How do you cover the greasy side chains of a helical surface without burying the charges scattered among them? That is the problem posed by this bacterial ParD family antitoxin, from a type II toxin-antitoxin system.

Target: MPTRNVNLTEHFDRFIEAGITSGRFSNASEVVREGLRLLEQREEEDKAKLEWLRAAAKEGFDAARRGDYVTVNSEEELDAFLDQIHEEASAELAAERKRG

Starting 76-residue minibinder: SAYEEAEEIVVEIALGLVSGEMTPEEAKKKLEEVDDLAEEALESGELSPEESGGLFFYAASSLVYTVTKFKEEFLQ

Backbone model:
Amino acid sequence: MPTRNVNLTEHFDRFIEAGITSGRFSNASEVVREGLRLLEQREEEDKAKLEWLRAAAKEGFDAARRGDYVTVNSEEELDAFLDQIHEEASAELAAERKRG
Amino acid sequence: SAYEEAEEIVVEIALGLVSGEMTPEEAKKKLEEVDDLAEEALESGELSPEESGGLFFYAASSLVYTVTKFKEEFLQ
């Protein structure tokens, strides 16, 4: 079993120590393994999201080339769309900060 | 190909917009890189003048499609 030496921030070192002391974790190795498992799961989910986006972009591009889906006929329409999406994303981020 | 490269630009913008990491100005500036692709493809003979002239609007339409579909699938 390979050994890897890492430097932890004081904050994360205290987090691990507290978890071991409280009995939530058996040891530091358990915390690292669980953290890596979660990171690996997140990377798999992100990869699936990207593949989905690539498929959607290709569908939209092909439809536009065929004339089957044309939603932007001017830069004014594009600007309006971009402003709308930005406002929606900003409102969602503001809502998350209020909860968190 | 120019189409594949333009598609990847659309993906990058779509992700940036839905995450809130990309402003409308940044998104539009990034989408304008498609015009550079169109020019390069015209010079190389990959695209006709008509195809090159339409590439930006194909990408813009694909962006709207992609973001709208993403919102319906993942944010609702």
């Amino acid at each position: 079993m390979p050994t890897r030496n890492v430097n932890l921030t004081e904050h994360f070192d205290r987090f691990i120590e507290a978890g071991i002391t409280s009995g939530r974790f058996s040891n530091a190795s358990e915390v690292v393994r669980e953290g890596l498992r979660l990171l690996e799961q997140r990377e798999e989910e992100d990869k699936a999201k990207l593949e989905w986006l690539r498929a959607a972009a290709k569908e939209g591009f092909d439809a536009a080339r065929r004339g089957d889906y044309v939603t932007v006929n001017s830069e004014e329409e594009l600007d309006a769309f971009l402003d709308q999406i930005h406002e929606e994303a900003s409102a969602e981020l503001a809502a998350e900060r209020k909860r968190g | 190909s120019a189409y594949e490269e333009a598609e990847e630009i659309v993906v990058e913008i779509a992700l940036g917009l839905v995450s809130g990491e990309m402003t409308p100005e940044e998104a539009k500036k990034k989408l304008e890189e498609v015009d550079d692709l169109a020019e390069e493809a015209l010079e190389s003979g990959e695209l006709s003048p008509e195809e090159s002239g339409g590439l930006f609007f194909y990408a813009a339409s694909s962006l709207v499609y992609t973001v709208t579909k993403f919102k319906e699938e993942f944010l609702q």

Every structure and binding effect here is computed, not measured. Each round mutates the best binder so far, the incumbent, which stays unless beaten.

## Round 1

What is the net effect of T66M and K69Y on binding?

Prediction: a net loss. In the binder's third helix, Met66 reaches the target's Leu53 but gives up threonine's hydrogen bond to the Ala57 backbone. Replacing Lys69 also removes contact with the target's Trp52 and a salt bridge to Glu59. Either mutation could be responsible.

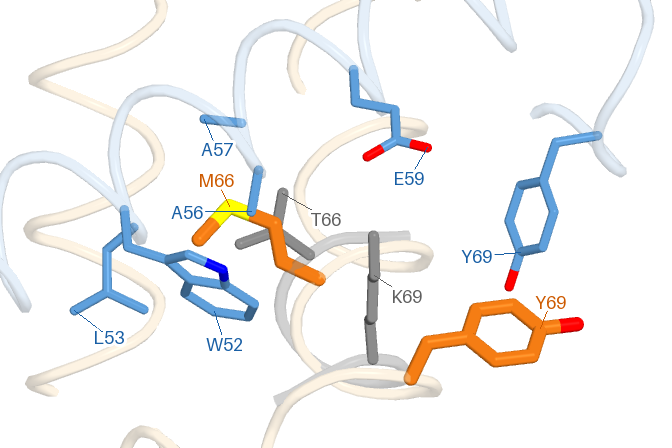
T66M and K69Y near the target's Trp52, Ala57 and Glu59, with old side chains gray, new ones orange and target residues blue. Only one of the repeated predictions is pictured each time, with dashes for its possible hydrogen bonds; the text follows the consensus of the predictions, so the two can differ.

## Round 2

Would ordering A6L, L15T, L17F and F57Q give me a better binder?

Prediction: no, a worse one. Phe17 adds contact with the target's Ile85, and Gln57 hydrogen-bonds to its Asn73. But Leu6 finds no new partner and the smaller Thr15 only grazes the target's Leu53, so thinner packing along the first helix may outweigh the gains.

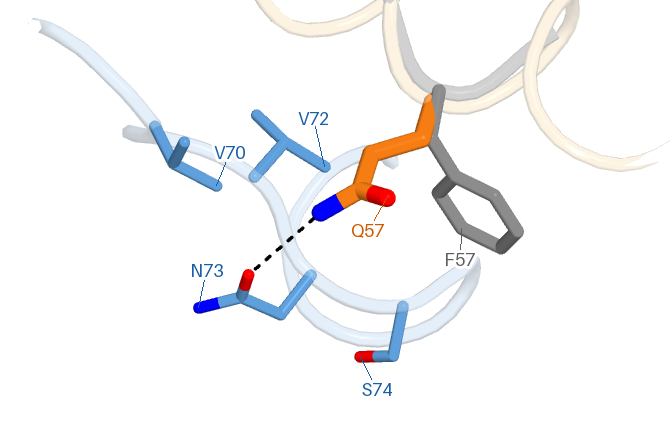
F57Q beside the target's Asn73 and Ser74.

## Round 3

How should we categorise L17R, V18A, L55F and S62Q?

Prediction: strongly affinity-reducing. No reliable complex emerges, leaving only the old contacts as clues. The binder's Ser62 lies against the target's Gly60 and hydrogen-bonds to nearby backbone, where glutamine may be too long. Arg17 would also put charge beside the target's oily Leu82.

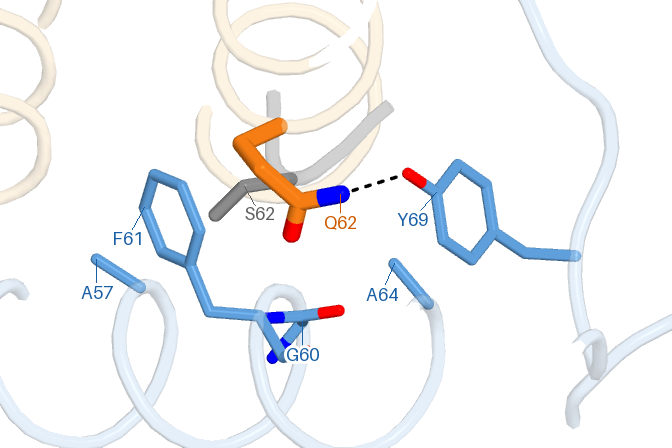
S62Q near the target's Ala57, Gly60 and Phe61.

## Round 4

Do Y58F and L63H weaken the binder?

Prediction: yes, greatly, and its placement becomes uncertain. Tyr58, which rests on the target's Phe61, Ala64 and Arg65, loses only a hydroxyl. Leu63 scarcely meets the target, so a polar histidine might instead disturb the binder's own packing.

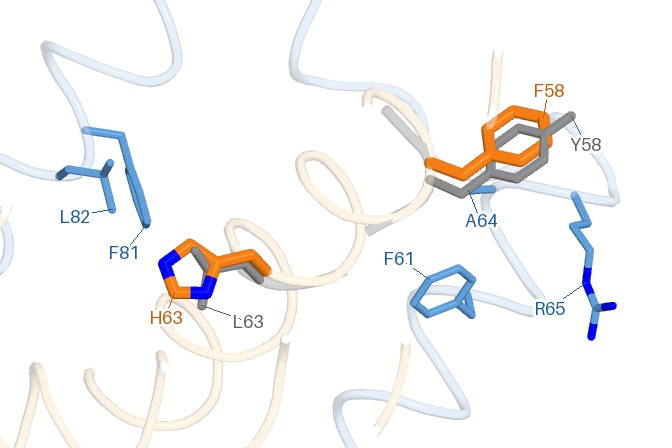
Y58F and L63H with the target's Phe61, Arg65, Phe81 and Leu82.

## Round 5

What do E8R, M22A, S61R and F70A do to binding overall?

Prediction: no net effect. Arg61 reaches the target's loop, hydrogen-bonding to Asn73 and the Val72 backbone, while Ala22's backbone bonds to the target's His86. These gains may offset losing the binder's Glu8 salt bridge to Arg54 and its Phe70 contacts with Lys49 and Leu53.

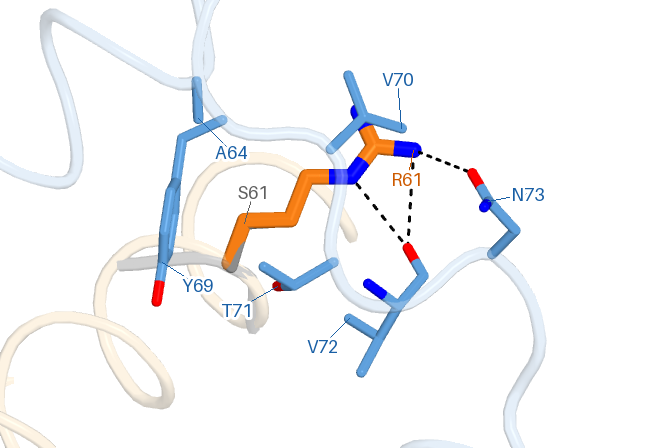
S61R along the target's Tyr69 to Asn73.

## Round 6

Would F56I and T66W buy me a better binder?

Prediction: no, a far worse one, with no dependable binding geometry. The binder's Thr66 sits close against the target's Ala56 and Ala57. Both methionine and tryptophan there accompany losses, suggesting limited room, although replacing Phe56 could also spoil packing on the target's Leu78.

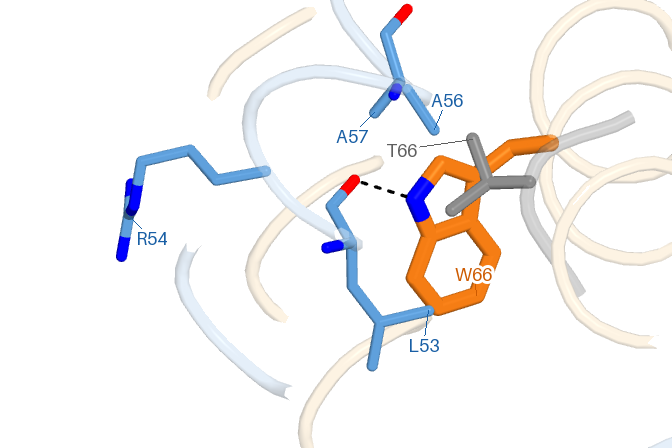
T66W near the target's Leu53, Ala56 and Ala57.

## Round 7

Which category fits E7Q with A27G?

Prediction: affinity-neutral. Gln7 keeps glutamate's contacts with the target's Lys58 and Phe61 while removing a negative charge near its Asp62. Gly27 loses alanine's contact with the target's Leu82, perhaps cancelling any benefit.

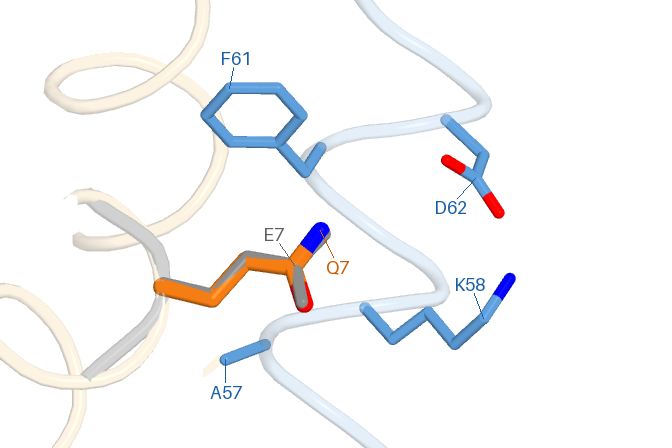
E7Q beside the target's Lys58, Phe61 and Asp62.

## Round 8

Is the binder weaker with V11I and S62K?

Prediction: yes, much weaker, with no trustworthy complex. Ile11 adds just one carbon where valine meets the target's Leu53 and Arg54. Lys62 is the likelier culprit, since it again puts a long side chain where serine nestles against the target's helix.

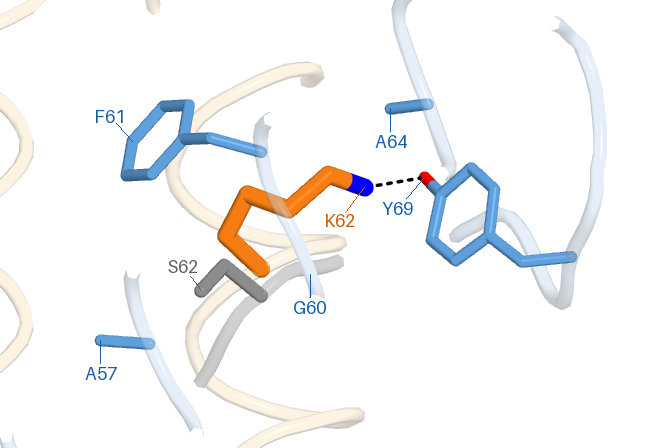
S62K near the target's Ala57, Gly60 and Phe61.

## Round 9

Where do E8D, L55V, F56M and F70W leave binding?

Prediction: essentially unchanged. Trp70 covers the same target residues as phenylalanine: Lys49, Trp52 and Leu53. Asp8 and Met56 lose steady contact, and Val55 only brushes the target's Phe61. A few contacts form elsewhere, but the interface does not clearly explain this tolerance.

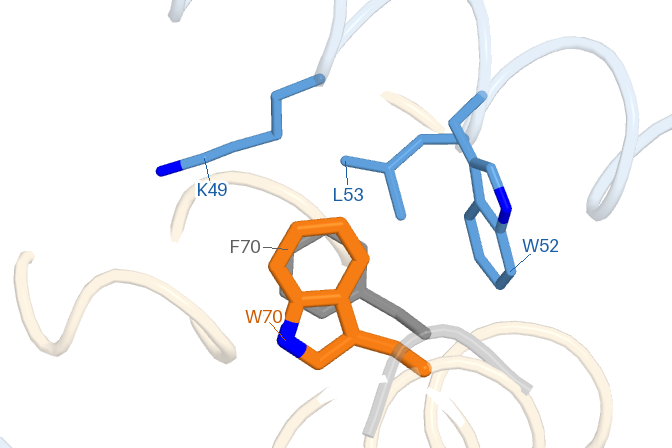
F70W against the target's Lys49, Trp52 and Leu53.

## Round 10

Should I order E8K with L15Y for tighter binding?

Prediction: no, it is equivalent. Tyr15 extends leucine's contact with the target's Leu53 to Lys49 and Leu50, while Lys8 abandons the target's Arg54. Every Glu8 replacement has come in a neutral round, so that salt bridge looks dispensable.

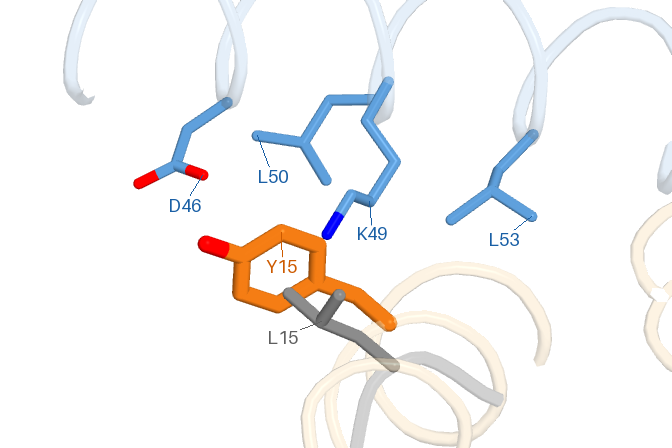
L15Y beside the target's Lys49, Leu50 and Leu53.

## Round 11

How would you classify E7K, P24N, Y58Q and Y65Q?

Prediction: affinity-reducing. Lys7 keeps glutamate's packing partners, and Asn24 gains hydrogen bonds to the target's Asp83 and Leu82 backbone. However, Gln58 loses the target's Arg65, and Gln65 gives up tyrosine's broad packing and hydrogen bond to the target's Glu59. Flexible amides probably substitute poorly for these flat rings.

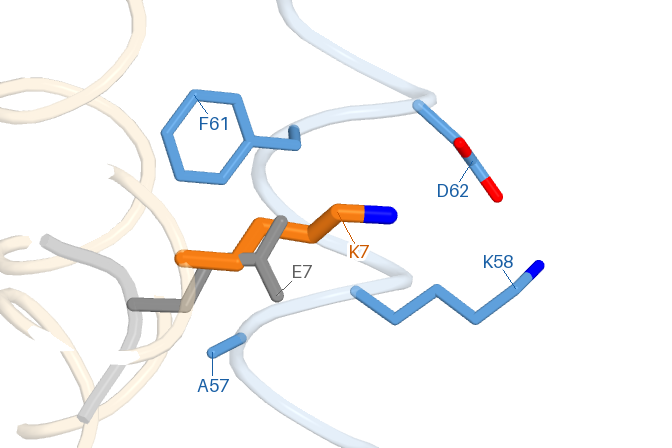
E7K near the target's Lys58, Phe61 and Asp62.

## Round 12

Do Y58W and S61N make this a weaker binder?

Prediction: not weaker; stronger, in fact. Trp58 lays a larger ring over the same target residues, Phe61, Ala64 and Arg65. Where serine hardly reached the target's loop, Asn61 packs against Val70 and hydrogen-bonds to the backbone of Thr71 and Val72. An amide suits such exposed backbone, though either mutation may drive the gain. Both enter the incumbent.

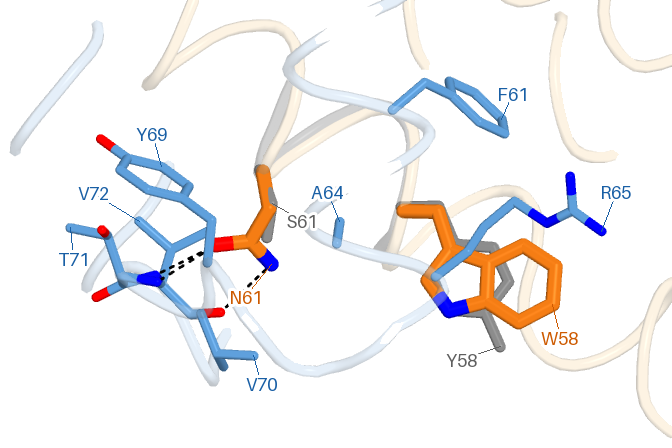
S61N and Y58W with the target's Phe61, Arg65 and Val70 to Val72.

## Round 13

What is the combined effect of V10F, M22K, K28W and A60R?

Prediction: a large net loss, with no reliable complex. Trp28, in the second helix, cannot reproduce lysine's salt bridges to the target's Glu75 and Asp79. Phe10 and Arg60 may also crowd places where small side chains meet the target's Ala57 and Leu78.

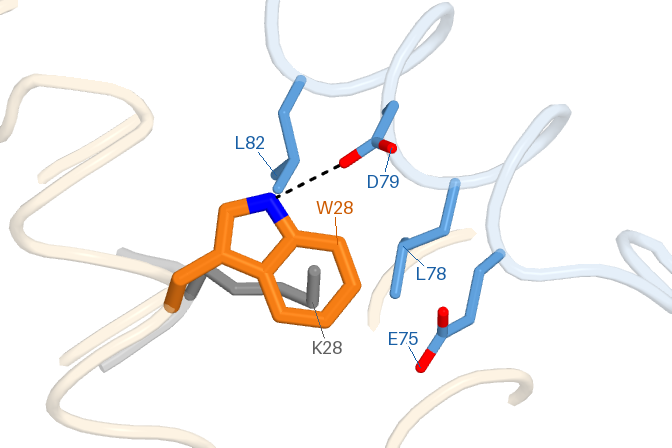
K28W among the target's Glu75, Leu78, Asp79 and Leu82.

## Round 14

Would ordering N61A with V64F get me a better binder?

Prediction: no, a worse one. Ala61 cannot make asparagine's hydrogen bonds. Phe64 keeps the target's Phe81 but loses valine's contacts with Tyr69, Thr71 and Val72. Both mutations loosen the hold on the target's loop, a plausible cause.

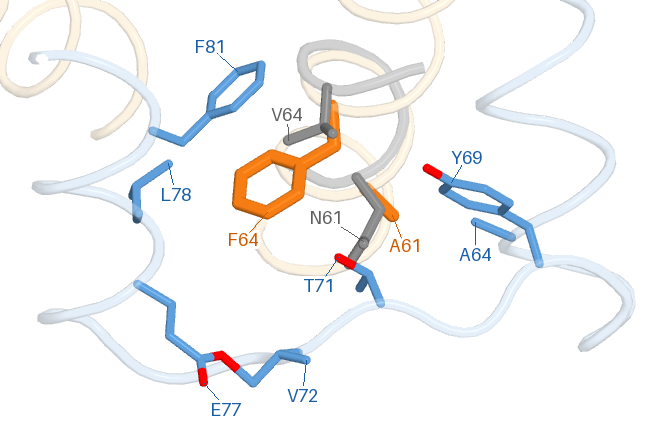
V64F and N61A near the target's Tyr69, Thr71, Val72 and Phe81.

## Round 15

Which category do E7I, L15R, S62D and K69G fall into?

Prediction: affinity-enhancing. Ile7 removes the repulsion with the target's Asp62 and adds packing on its Ala57. Arg15 keeps the target's Leu53 and gains Leu50. Asp62 on the binder, shorter than glutamine or lysine, fits against the target's Gly60 and retains a hydrogen bond to the Phe61 backbone. Gly69 nearly lets go of the target's Trp52, suggesting lysine was expendable. All four are carried forward, with their individual shares unknown.

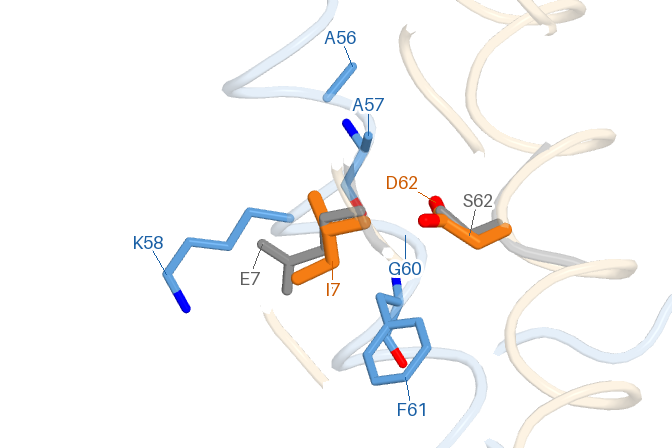
S62D and E7I beside the target's Ala57, Lys58, Gly60 and Phe61.

## Round 16

Do L55I and G69A weaken binding?

Prediction: not weaker, just equivalent. Ile55 meets the target's Phe61 as leucine does, and Ala69 restores contact with its Trp52, apparently too little to matter.

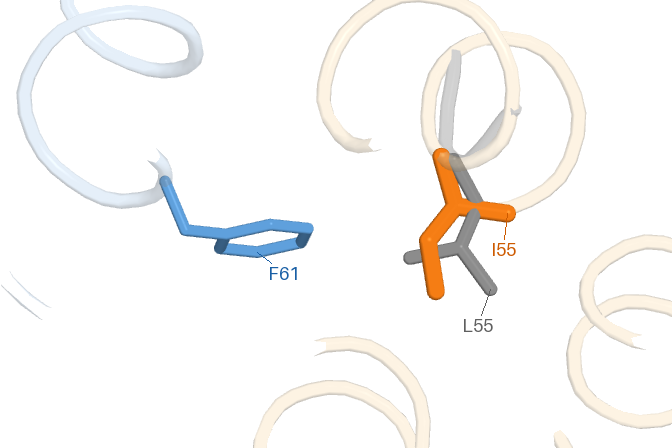
L55I against the target's Phe61.

## Round 17

What is the net effect of V18E with Y65I?

Prediction: a large net loss. Ile65 still touches the target's Gly60 and Tyr69 but loses Ala56 and the hydrogen bond to Glu59, echoing the glutamine replacement. Glu18 makes no steady contact, and its charge could add a cost of its own.

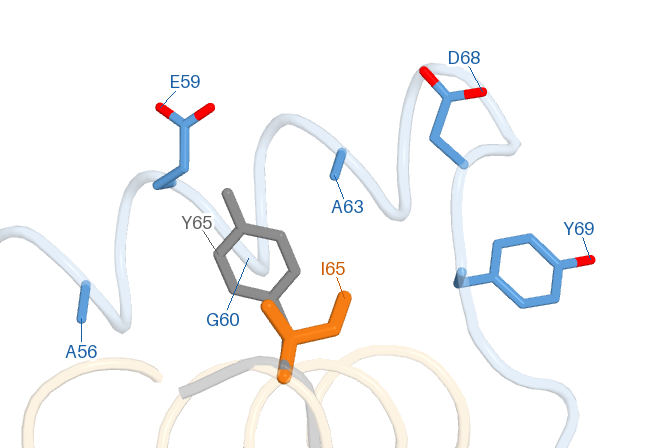
Y65I near the target's Ala56, Glu59, Gly60 and Tyr69.

## What the target wants

The best design comes from round 15 and carries E7I, L15R, Y58W, S61N, S62D and K69G. It is predicted to bind far better than the start, with a confidently modelled interface.

Final sequence: SAYEEAIEIVVEIARGLVSGEMTPEEAKKKLEEVDDLAEEALESGELSPEESGGLFFWAANDLVYTVTGFKEEFLQ

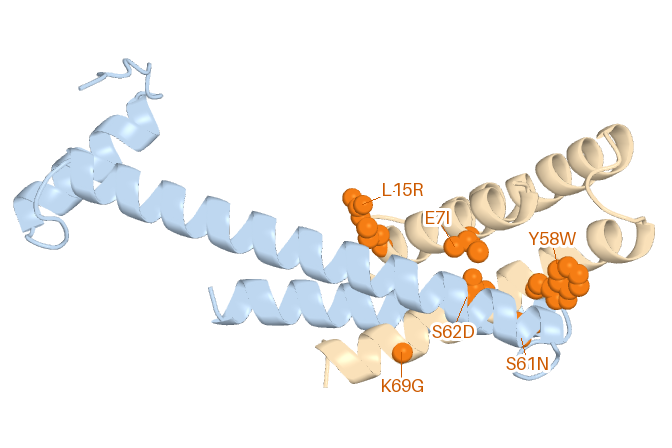
The final complex, with the target pale blue, the binder pale orange and side chains that differ from the start as orange spheres.

Mutations always came in groups, so lessons about single positions are inferences. The binder's third helix carries most of the interface. There the predictions favor tryptophan at 58 over the target's Phe61, and tyrosine at 65 spanning its Ala56 to Gly60. They favor asparagine at 61 to hydrogen-bond to the target's loop backbone, with a compact valine at 64 alongside.

On the other helices, they favor isoleucine at 7, a side chain at 15 long enough to reach the target's Leu50 and Leu53, and lysine at 28 facing its Glu75 and Asp79. Binder positions 8, 69 and 70 look more forgiving.

The predictions argue against long or bulky side chains at binder positions 62 and 66, which sit close against the target's helix, and against giving up the rings at 58 and 65.